# Reading the interface between a nanobody and SpaK

The target is SpaK, or surface presentation of antigens protein, from Salmonella typhimurium. The site spans two helices, their neighboring loops and a small part of a strand.

Target sequence: MQHLDIAELVRSALEVSGCDPSLIGGIDSHSTIVLDLFALPSICISVKDDDVWIWAQLGADSMVVLQQRAYEILMTIMEGCHFARGGQLLLGEQNGELTLKALVHPDFLSDGEKFSTALNGFYNYLEVFSRSLMR

Starting nanobody sequence: EVQLVESGGGLVQPGGSLRLSCAASGFTFSDYFMGWFRQAPGQEREFVALISLQFVVTDYSDSAKGRFTISRDNAKNTVYLQMNSLKPEDTGVYFCAATRSIIGLRYVSDYAYWGQGTQVTVSS

Here is the predicted structure of the unmutated complex.
Amino acid sequence: MQHLDIAELVRSALEVSGCDPSLIGGIDSHSTIVLDLFALPSICISVKDDDVWIWAQLGADSMVVLQQRAYEILMTIMEGCHFARGGQLLLGEQNGELTLKALVHPDFLSDGEKFSTALNGFYNYLEVFSRSLMR
Amino acid sequence: EVQLVESGGGLVQPGGSLRLSCAASGFTFSDYFMGWFRQAPGQEREFVALISLQFVVTDYSDSAKGRFTISRDNAKNTVYLQMNSLKPEDTGVYFCAATRSIIGLRYVSDYAYWGQGTQVTVSS
Repeated sequence: MQHLDIAELVRSALEVSGCDPSLIGGIDSHSTIVLDLFALPSICISVKDDDVWIWAQLGADSMVVLQQRAYEILMTIMEGCHFARGGQLLLGEQNGELTLKALVHPDFLSDGEKFSTALNGFYNYLEVFSRSLMR
Repeated sequence: EVQLVESGGGLVQPGGSLRLSCAASGFTFSDYFMGWFRQAPGQEREFVALISLQFVVTDYSDSAKGRFTISRDNAKNTVYLQMNSLKPEDTGVYFCAATRSIIGLRYVSDYAYWGQGTQVTVSS
């Protein structure tokens, strides 16, 4: 059993990234941590059975857009994801929406600097997918 | 060594235009949000514009909306601010800033790296 304090890890990652300290103090580890983003879907961080997931729901129309943009989406997934276990992002469906997920590789859970790399990397993919889905 | 170097400031008449540039080095430019802030004499540094890593997301202060356009060229490690319809109240020192934070972003405290600034003066 890992004694991972995900709230502290997230807090540390945000501090290393230059986040305003006043934004950091309210994070706790009792449930999914939600990072509200400007103009993009929120990034969520969850711990399940000692696994750490970074994920986002991509919006109400995302399943429809998938039918039109499947090749672009697959090519993005095929680029790989070095901070994810198995080297790959996952796509799923929840509540009628596409969900982008990364099962975080343990090497990126070791400190705030490494976790900030995973968060920034996930943000980059979220930005790319949002561009494709919003078209 | 991280450096942000602004250029393109100057003296301009009301209604005129200027294009500011900020050349970045010493970090992986495409991993950072970029922002522009400004400071008039005797005032606090205030947010002007921001642009996300892949330029999908932009935001502007109320005073900048409709007149200013932020853009970036990740191949040249450069962020730009096109300022049109300039007014005397736009006068100040304009600073380029960079952060890896993905939240907040509109406050001086959200940004880790700063340029030295370039002076913009709007007067008749």

Residues are numbered sequentially along each chain, without an antibody numbering scheme. Mutations are always in the binder, and each design is built from and compared with the best design so far, initially the starting nanobody. All structures and binding effects are computed estimates that no experiment has tested.

## Design 1

Problem: What follows from removing a CDR2 side chain with V57->G?

Solution: The mutation is predicted to be deleterious. V57 rests against SpaK F38, A39 and L40, whereas the glycine variant cannot be placed reliably. Glycine probably leaves this hydrophobic loop uncovered.

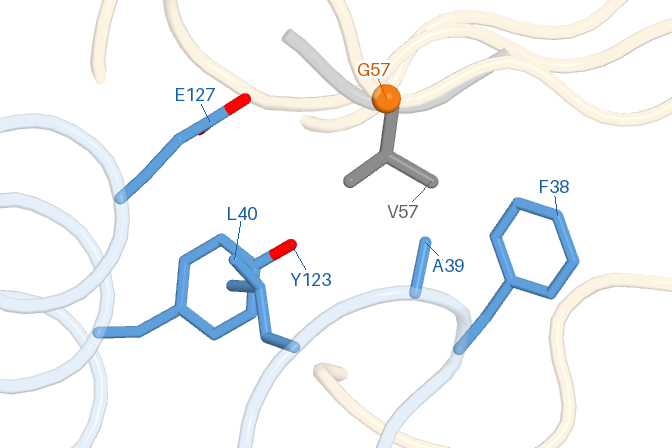
V57->G beside SpaK F38, A39 and L40, with the old side chain gray, the new residue orange and target residues blue. Dashes in these pictures mark polar contacts in a single prediction; the text goes by what most predictions agree on, which may be fewer bonds.

## Design 2

Problem: How does L53->F in CDR2 fare together with S109->G in CDR3?

Solution: The pair underperforms in silico. L53 originally touches SpaK Y123, and S109 hydrogen-bonds to SpaK D20. The new pose is uncertain, and neither mutation can be blamed individually.

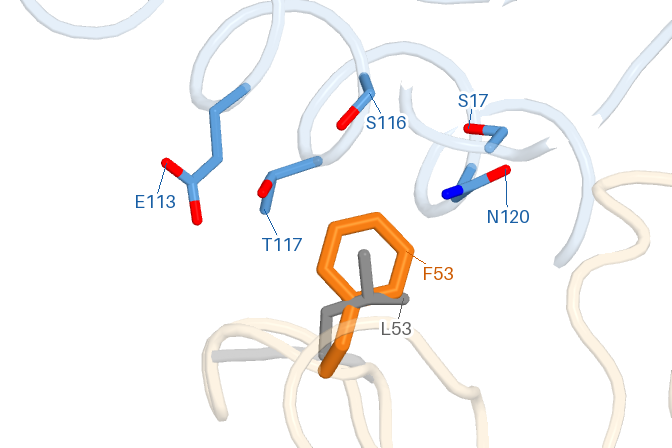
L53->F near SpaK S17, E113, S116 and N120, with the previous binder overlaid on the new pose.

## Design 3

Problem: What is the effect of D59->P in CDR2 with S101->H in CDR3?

Solution: The predicted effect is negative. D59 lies against SpaK F38, while S101 makes a backbone-to-backbone hydrogen bond with SpaK S17 and touches its C19. No dependable pose emerges afterward. Proline may strain the backbone, or histidine may crowd a close approach.

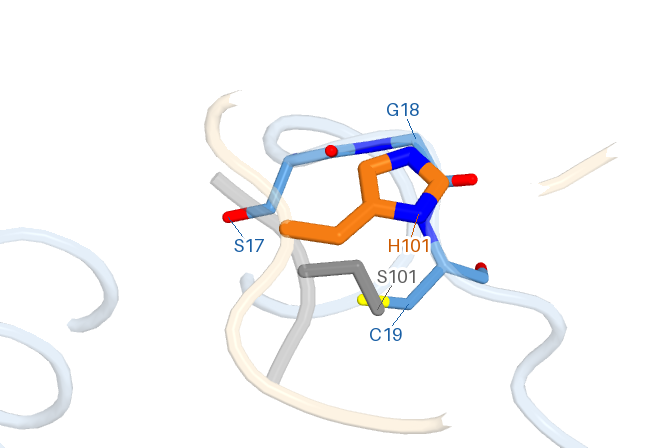
S101->H beside SpaK S17, G18 and C19.

## Design 4

Problem: How does a shorter hydrophobic side chain, L53->V, suit CDR2?

Solution: It is predicted to be damaging. Leucine reaches the ring of SpaK Y123, and valine, one carbon shorter, may not. The variant's placement is too uncertain to confirm this.

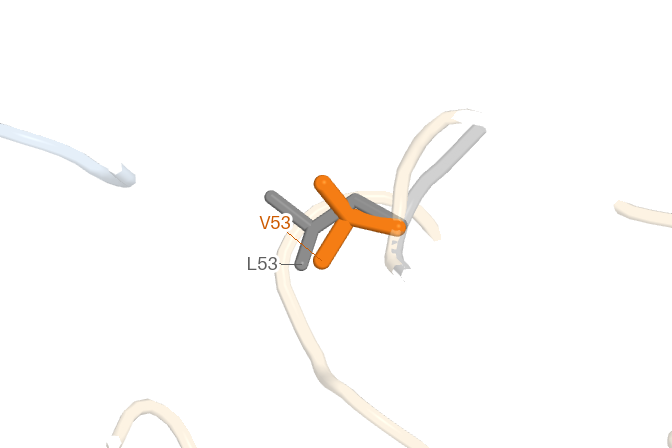
L53->V with the previous binder overlaid on the new pose and no target residue within drawing distance.

## Design 5

Problem: What happens when Q54->L makes a CDR2 position nonpolar?

Solution: This design underperforms in silico. Q54 hydrogen-bonds to SpaK N124 through its side chain and to SpaK E127 and R131 through its backbone. The leucine variant has no trustworthy pose, but losing the hydrogen-bonding amide is a plausible cost.

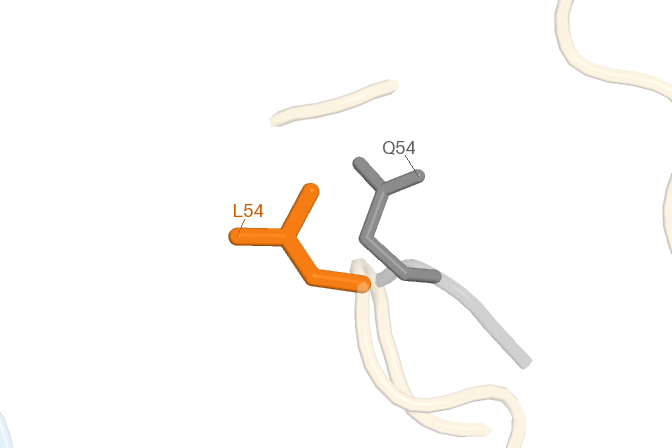
Q54->L with the previous binder overlaid on the new pose and no target residue within drawing distance.

## Design 6

Problem: What does removing a CDR3 charge with D110->S do?

Solution: It is predicted to be strongly beneficial, and this becomes the best design so far. D110 hydrogen-bonds to the backbone of SpaK D20 but brings two negative charges together. Serine keeps the bond with a neutral hydroxyl, probably relieving repulsion. Elsewhere, binder Y107 gains contact with SpaK D20, while binder D31 loses its backbone bond to SpaK N120.

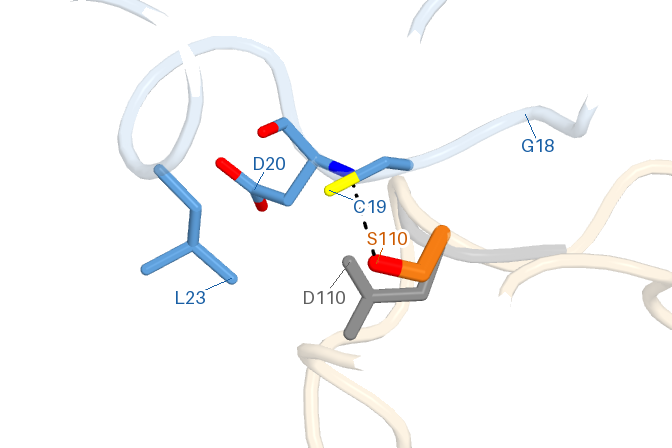
D110->S beside SpaK G18, C19, D20 and L23.

## Design 7

Problem: How do two glycines, F55->G in CDR2 and S109->G in CDR3, affect the design?

Solution: The predicted effect is slightly positive, and both are carried forward. Position 55 bonds to SpaK E127 through its backbone, which glycine preserves. G109 gives up serine's hydrogen bond to SpaK D20 and only grazes that residue and G18.

Binder D31 regains its bond to SpaK N120, and binder S52 and L53 gain packing against SpaK Y123 and N124, respectively. Added flexibility may let the loops settle, though neither mutation earns the credit alone.

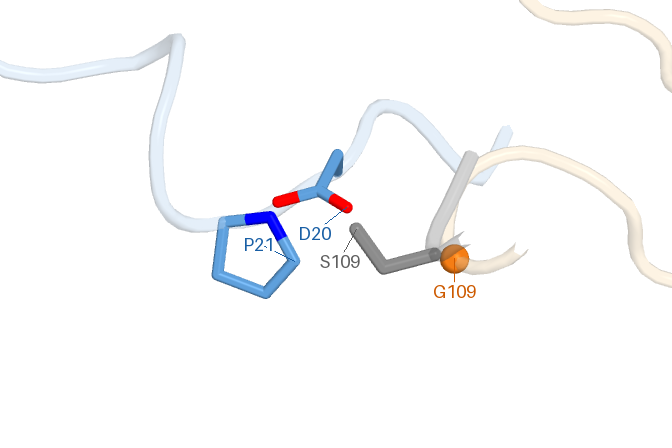
S109->G beside SpaK D20 and P21.

## Design 8

Problem: What comes of enlarging a CDR3 side chain with I103->W?

Solution: The change is predicted to be severely damaging. I103 nestles against SpaK L14 and C19, and with tryptophan the binder finds no convincing placement. The indole is probably too large for this hydrophobic spot.

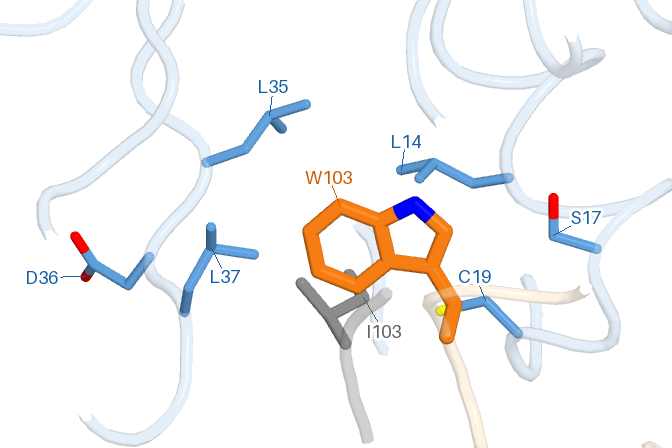
I103->W among SpaK L14, S17, C19 and L37.

## Design 9

Problem: How does L53->F in CDR2 combine with S101->N in CDR3?

Solution: The combination is predicted to be deleterious. F53 keeps leucine's contacts with SpaK Y123, N124 and E127. N101 still touches SpaK C19 but trades the backbone pairing with SpaK S17 for packing there and a bond to the backbone of G18.

Binder Q54 and I102 gain contacts, while D31, R100 and Y107 lose some. The lost backbone pairing is a plausible cause, though this comparison alone cannot separate the mutations.

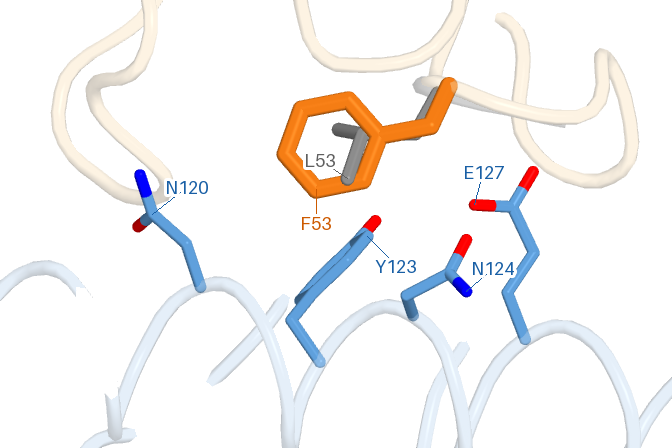
L53->F beside SpaK N120, Y123, N124 and E127.

## Design 10

Problem: What results from two small polar replacements in CDR3, I102->T and Y107->S?

Solution: The design underperforms by a wide margin in silico. I102 covers SpaK Y123, and Y107 leans on SpaK D20 and L23. The new contacts cannot be assigned reliably, but both mutations remove packing surface, which may explain the decline.

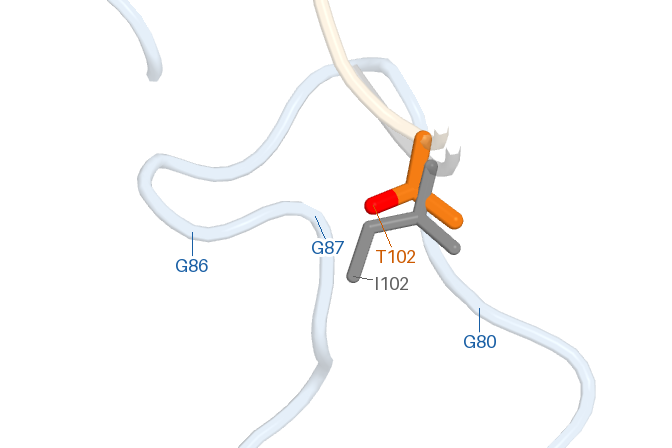
I102->T near SpaK G80, G86 and G87, with the previous binder overlaid on the new pose.

## Design 11

Problem: How does CDR3 respond to R100->N with I102->Y?

Solution: The predicted effect is strongly negative. R100 forms a salt bridge with SpaK E113 and a hydrogen bond with its S116. Asparagine lacks that charge and reach, while tyrosine may crowd the space I102 fills beside SpaK Y123. With the pose unresolved, either could be responsible.

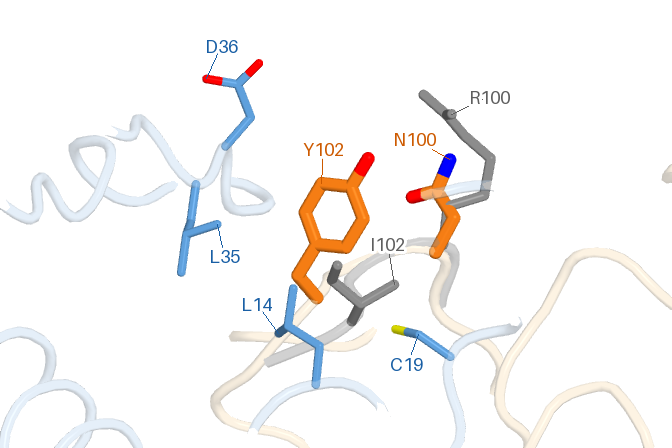
R100->N and I102->Y near SpaK L14, C19, L35 and D36, with the previous binder overlaid on the new pose.

## Design 12

Problem: What do S52->H in CDR2 and Y111->L in CDR3 do together?

Solution: They are predicted to be highly deleterious. S52 fits against SpaK Y123 and hydrogen-bonds to its E127, whereas Y111 only brushes SpaK G18. Crowding by histidine seems the likelier cause, but there is no secure pose or single mutation to show it.

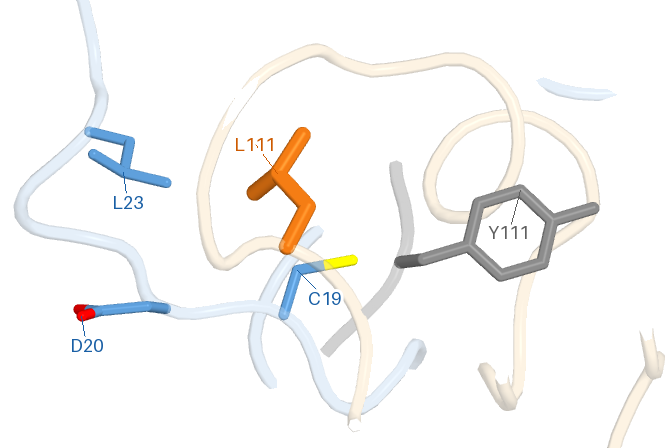
Y111->L near SpaK C19, D20 and L23, with the previous binder overlaid on the new pose.

## Design 13

Problem: What is the effect of adding hydrophobic bulk to CDR3 with I102->F and S110->I?

Solution: The pair is predicted to be very damaging. Isoleucine cannot make the side-chain bond from S110 to the backbone of SpaK D20, and phenylalanine may fit against SpaK Y123 less well than I102. The modeled arrangement is too doubtful to distinguish these explanations.

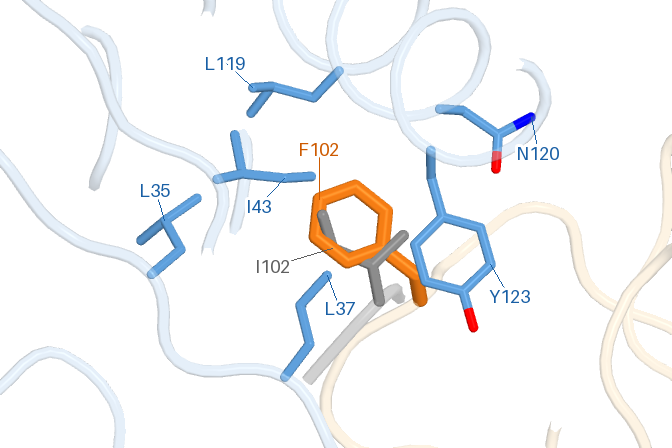
I102->F among SpaK L37, I43, L119 and Y123.

## Design 14

Problem: How does an aromatic ring, introduced by V57->F, suit CDR2?

Solution: It underperforms in silico. F57 keeps contact with SpaK L40 but leaves F38 and A39 for the target's P41, Y123, E127 and S130. Despite some gains elsewhere, binder S52 and L53 lose their packing against SpaK Y123, and binder D59 leaves SpaK F38. The ring appears to displace its neighbors. Together with design 1, this suggests that position 57 needs moderate size.

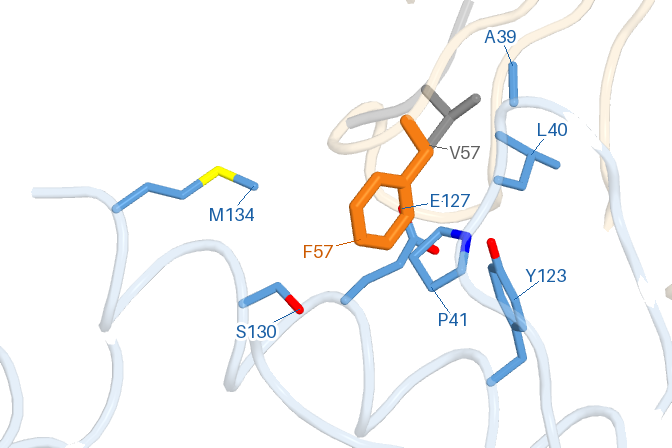
V57->F beside SpaK L40, P41, Y123, E127 and S130.

## Design 15

Problem: What changes with D59->Y in CDR2?

Solution: The mutation is predicted to be roughly neutral and is not kept. Tyrosine touches SpaK F38 as aspartate does. Binder L50 and L105 also reach that ring, and binder I102 meets SpaK L37. These added contacts do not explain the unchanged outcome.

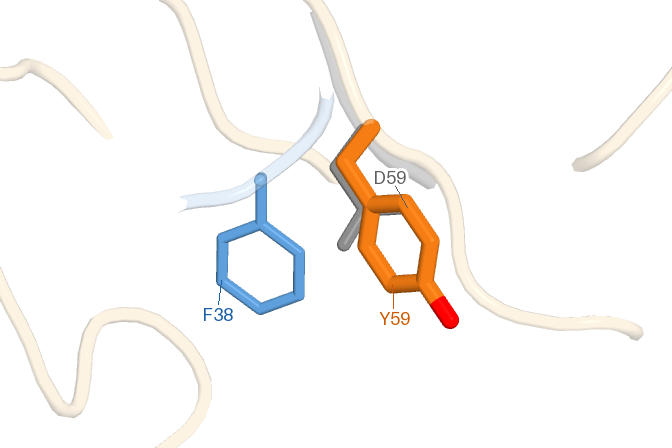
D59->Y beside SpaK F38.

## Design 16

Problem: How does Q54->L in CDR2 fare alongside S101->N in CDR3?

Solution: The predicted effect is sharply negative. L54 stays against SpaK E127 but loses the bond to its N124. N101 touches SpaK S17 and C19 without serine's backbone pairing. Binder S110 and Y107 also lose their contacts with SpaK D20, while binder R100 trades packing at SpaK S17 for a bond to T117. Lost hydrogen bonds in both loops probably add up.

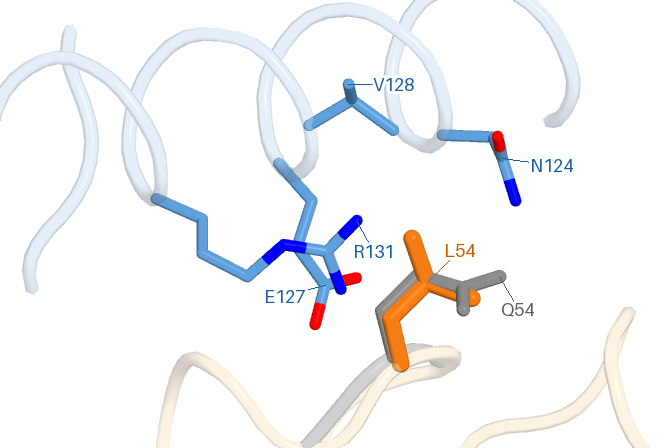
Q54->L beside SpaK N124, E127, V128 and R131.

## Design 17

Problem: What does L53->F do on its own in CDR2?

Solution: It is predicted to be advantageous and joins the best design so far. F53 retains the contacts with SpaK Y123 and E127 and packs against its N120 in place of N124. The ring may cover this helix face better. Binder R100 gains a backbone pairing with SpaK S17, while binder D31 loses its bond to SpaK N120.

Design 9 differs only by S101->N, which implicates that mutation in its decline. Both mutations of design 2 are now present, so their effect appears to depend on the surrounding sequence.

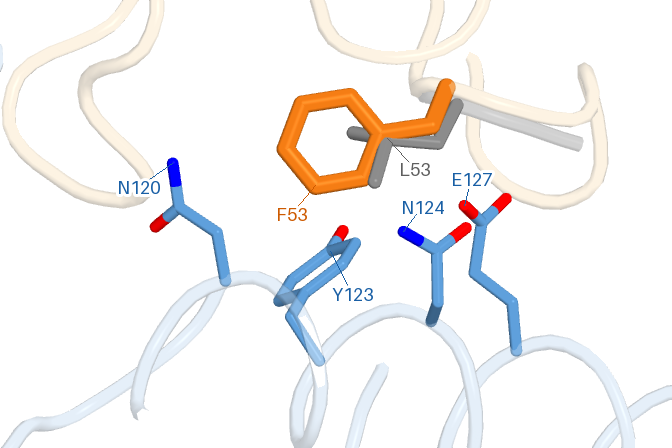
L53->F beside SpaK N120, Y123, N124 and E127.

## Design 18

Problem: What follows from placing adjacent leucines in CDR2 with F53->L and Q54->L?

Solution: The pair is predicted to be deleterious. L53 shifts back from SpaK N120 to N124, and L54 lacks glutamine's hydrogen bonds to SpaK N124 and R131. Binder D31 recovers its bond, but R100 loses its backbone pairing with SpaK S17. Designs 5 and 17 suggest that both mutations contribute.

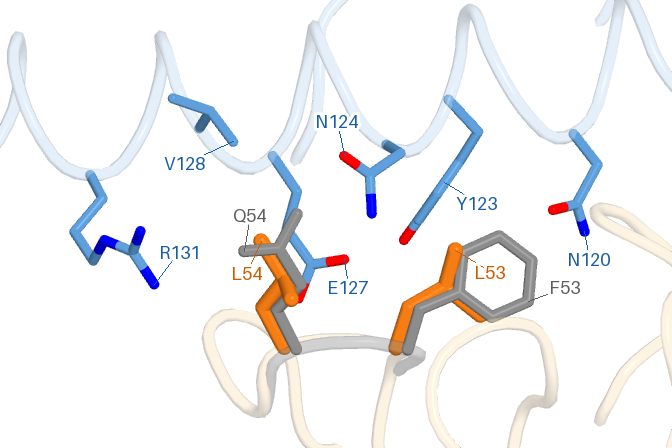
F53->L and Q54->L beside SpaK N120, Y123, N124, E127 and R131.

## Design 19

Problem: What is the effect of trimming a CDR2 side chain with Q54->G?

Solution: The design underperforms in silico. Glycine keeps the backbone bond to SpaK E127 but loses the packing there and the bonds to SpaK N124 and R131. Binder V57 and S110 shed some packing, although R100 gains a bond to the backbone of SpaK V16. As with leucine, the missing amide is a likely cause.

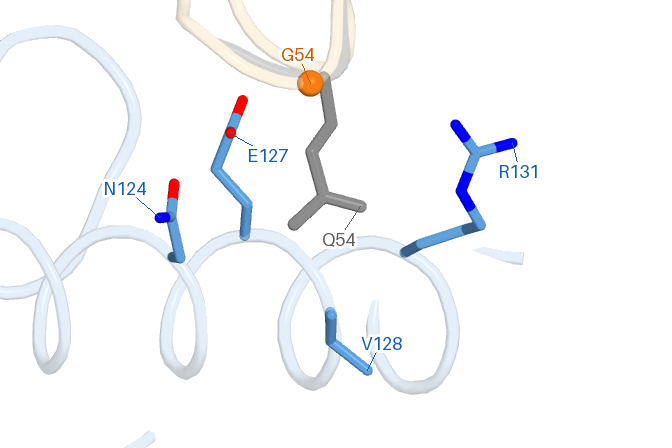
Q54->G beside SpaK N124, E127, V128 and R131.

## What SpaK wants from a binder

Design 17 is the best overall. It carries L53->F, F55->G, S109->G and D110->S, and far outperforms the starting nanobody in silico, with a confidently modeled interface.

Final sequence: EVQLVESGGGLVQPGGSLRLSCAASGFTFSDYFMGWFRQAPGQEREFVALISFQGVVTDYSDSAKGRFTISRDNAKNTVYLQMNSLKPEDTGVYFCAATRSIIGLRYVGSYAYWGQGTQVTVSS

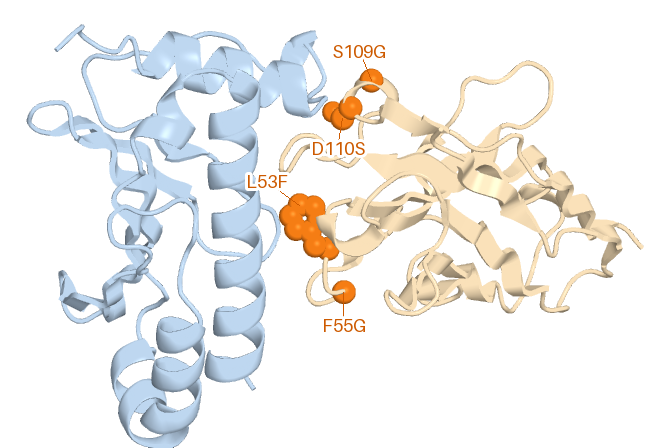
The final complex, with SpaK pale blue, the binder pale orange and the side chains that differ from the start as orange spheres.

In CDR2, the predictions favor phenylalanine at 53 against SpaK N120 and Y123, glutamine at 54 bonding to SpaK N124, and a compact valine at 57 on the target's F38 to L40 loop. Binder S52 and the nearby backbone hydrogen-bond to SpaK E127.

In CDR3, they favor a small, neutral hydrogen-bonding residue at 110 beside SpaK D20, serine at 101 pairing with the backbone of SpaK S17, and isoleucine at 103 against SpaK L14 and C19. The salt bridge from binder R100 and the packing of I102 and Y107 also seem worth keeping, although these positions, like 52, are changed only in paired mutations.

The predictions disfavor a negative charge near SpaK D20, bulky rings at binder positions 57 and 103, a shortened side chain at 53 or 57, and loss of the amide at 54. They leave more freedom at 55 and 109, which accept glycine together, and at 59, which tolerates tyrosine.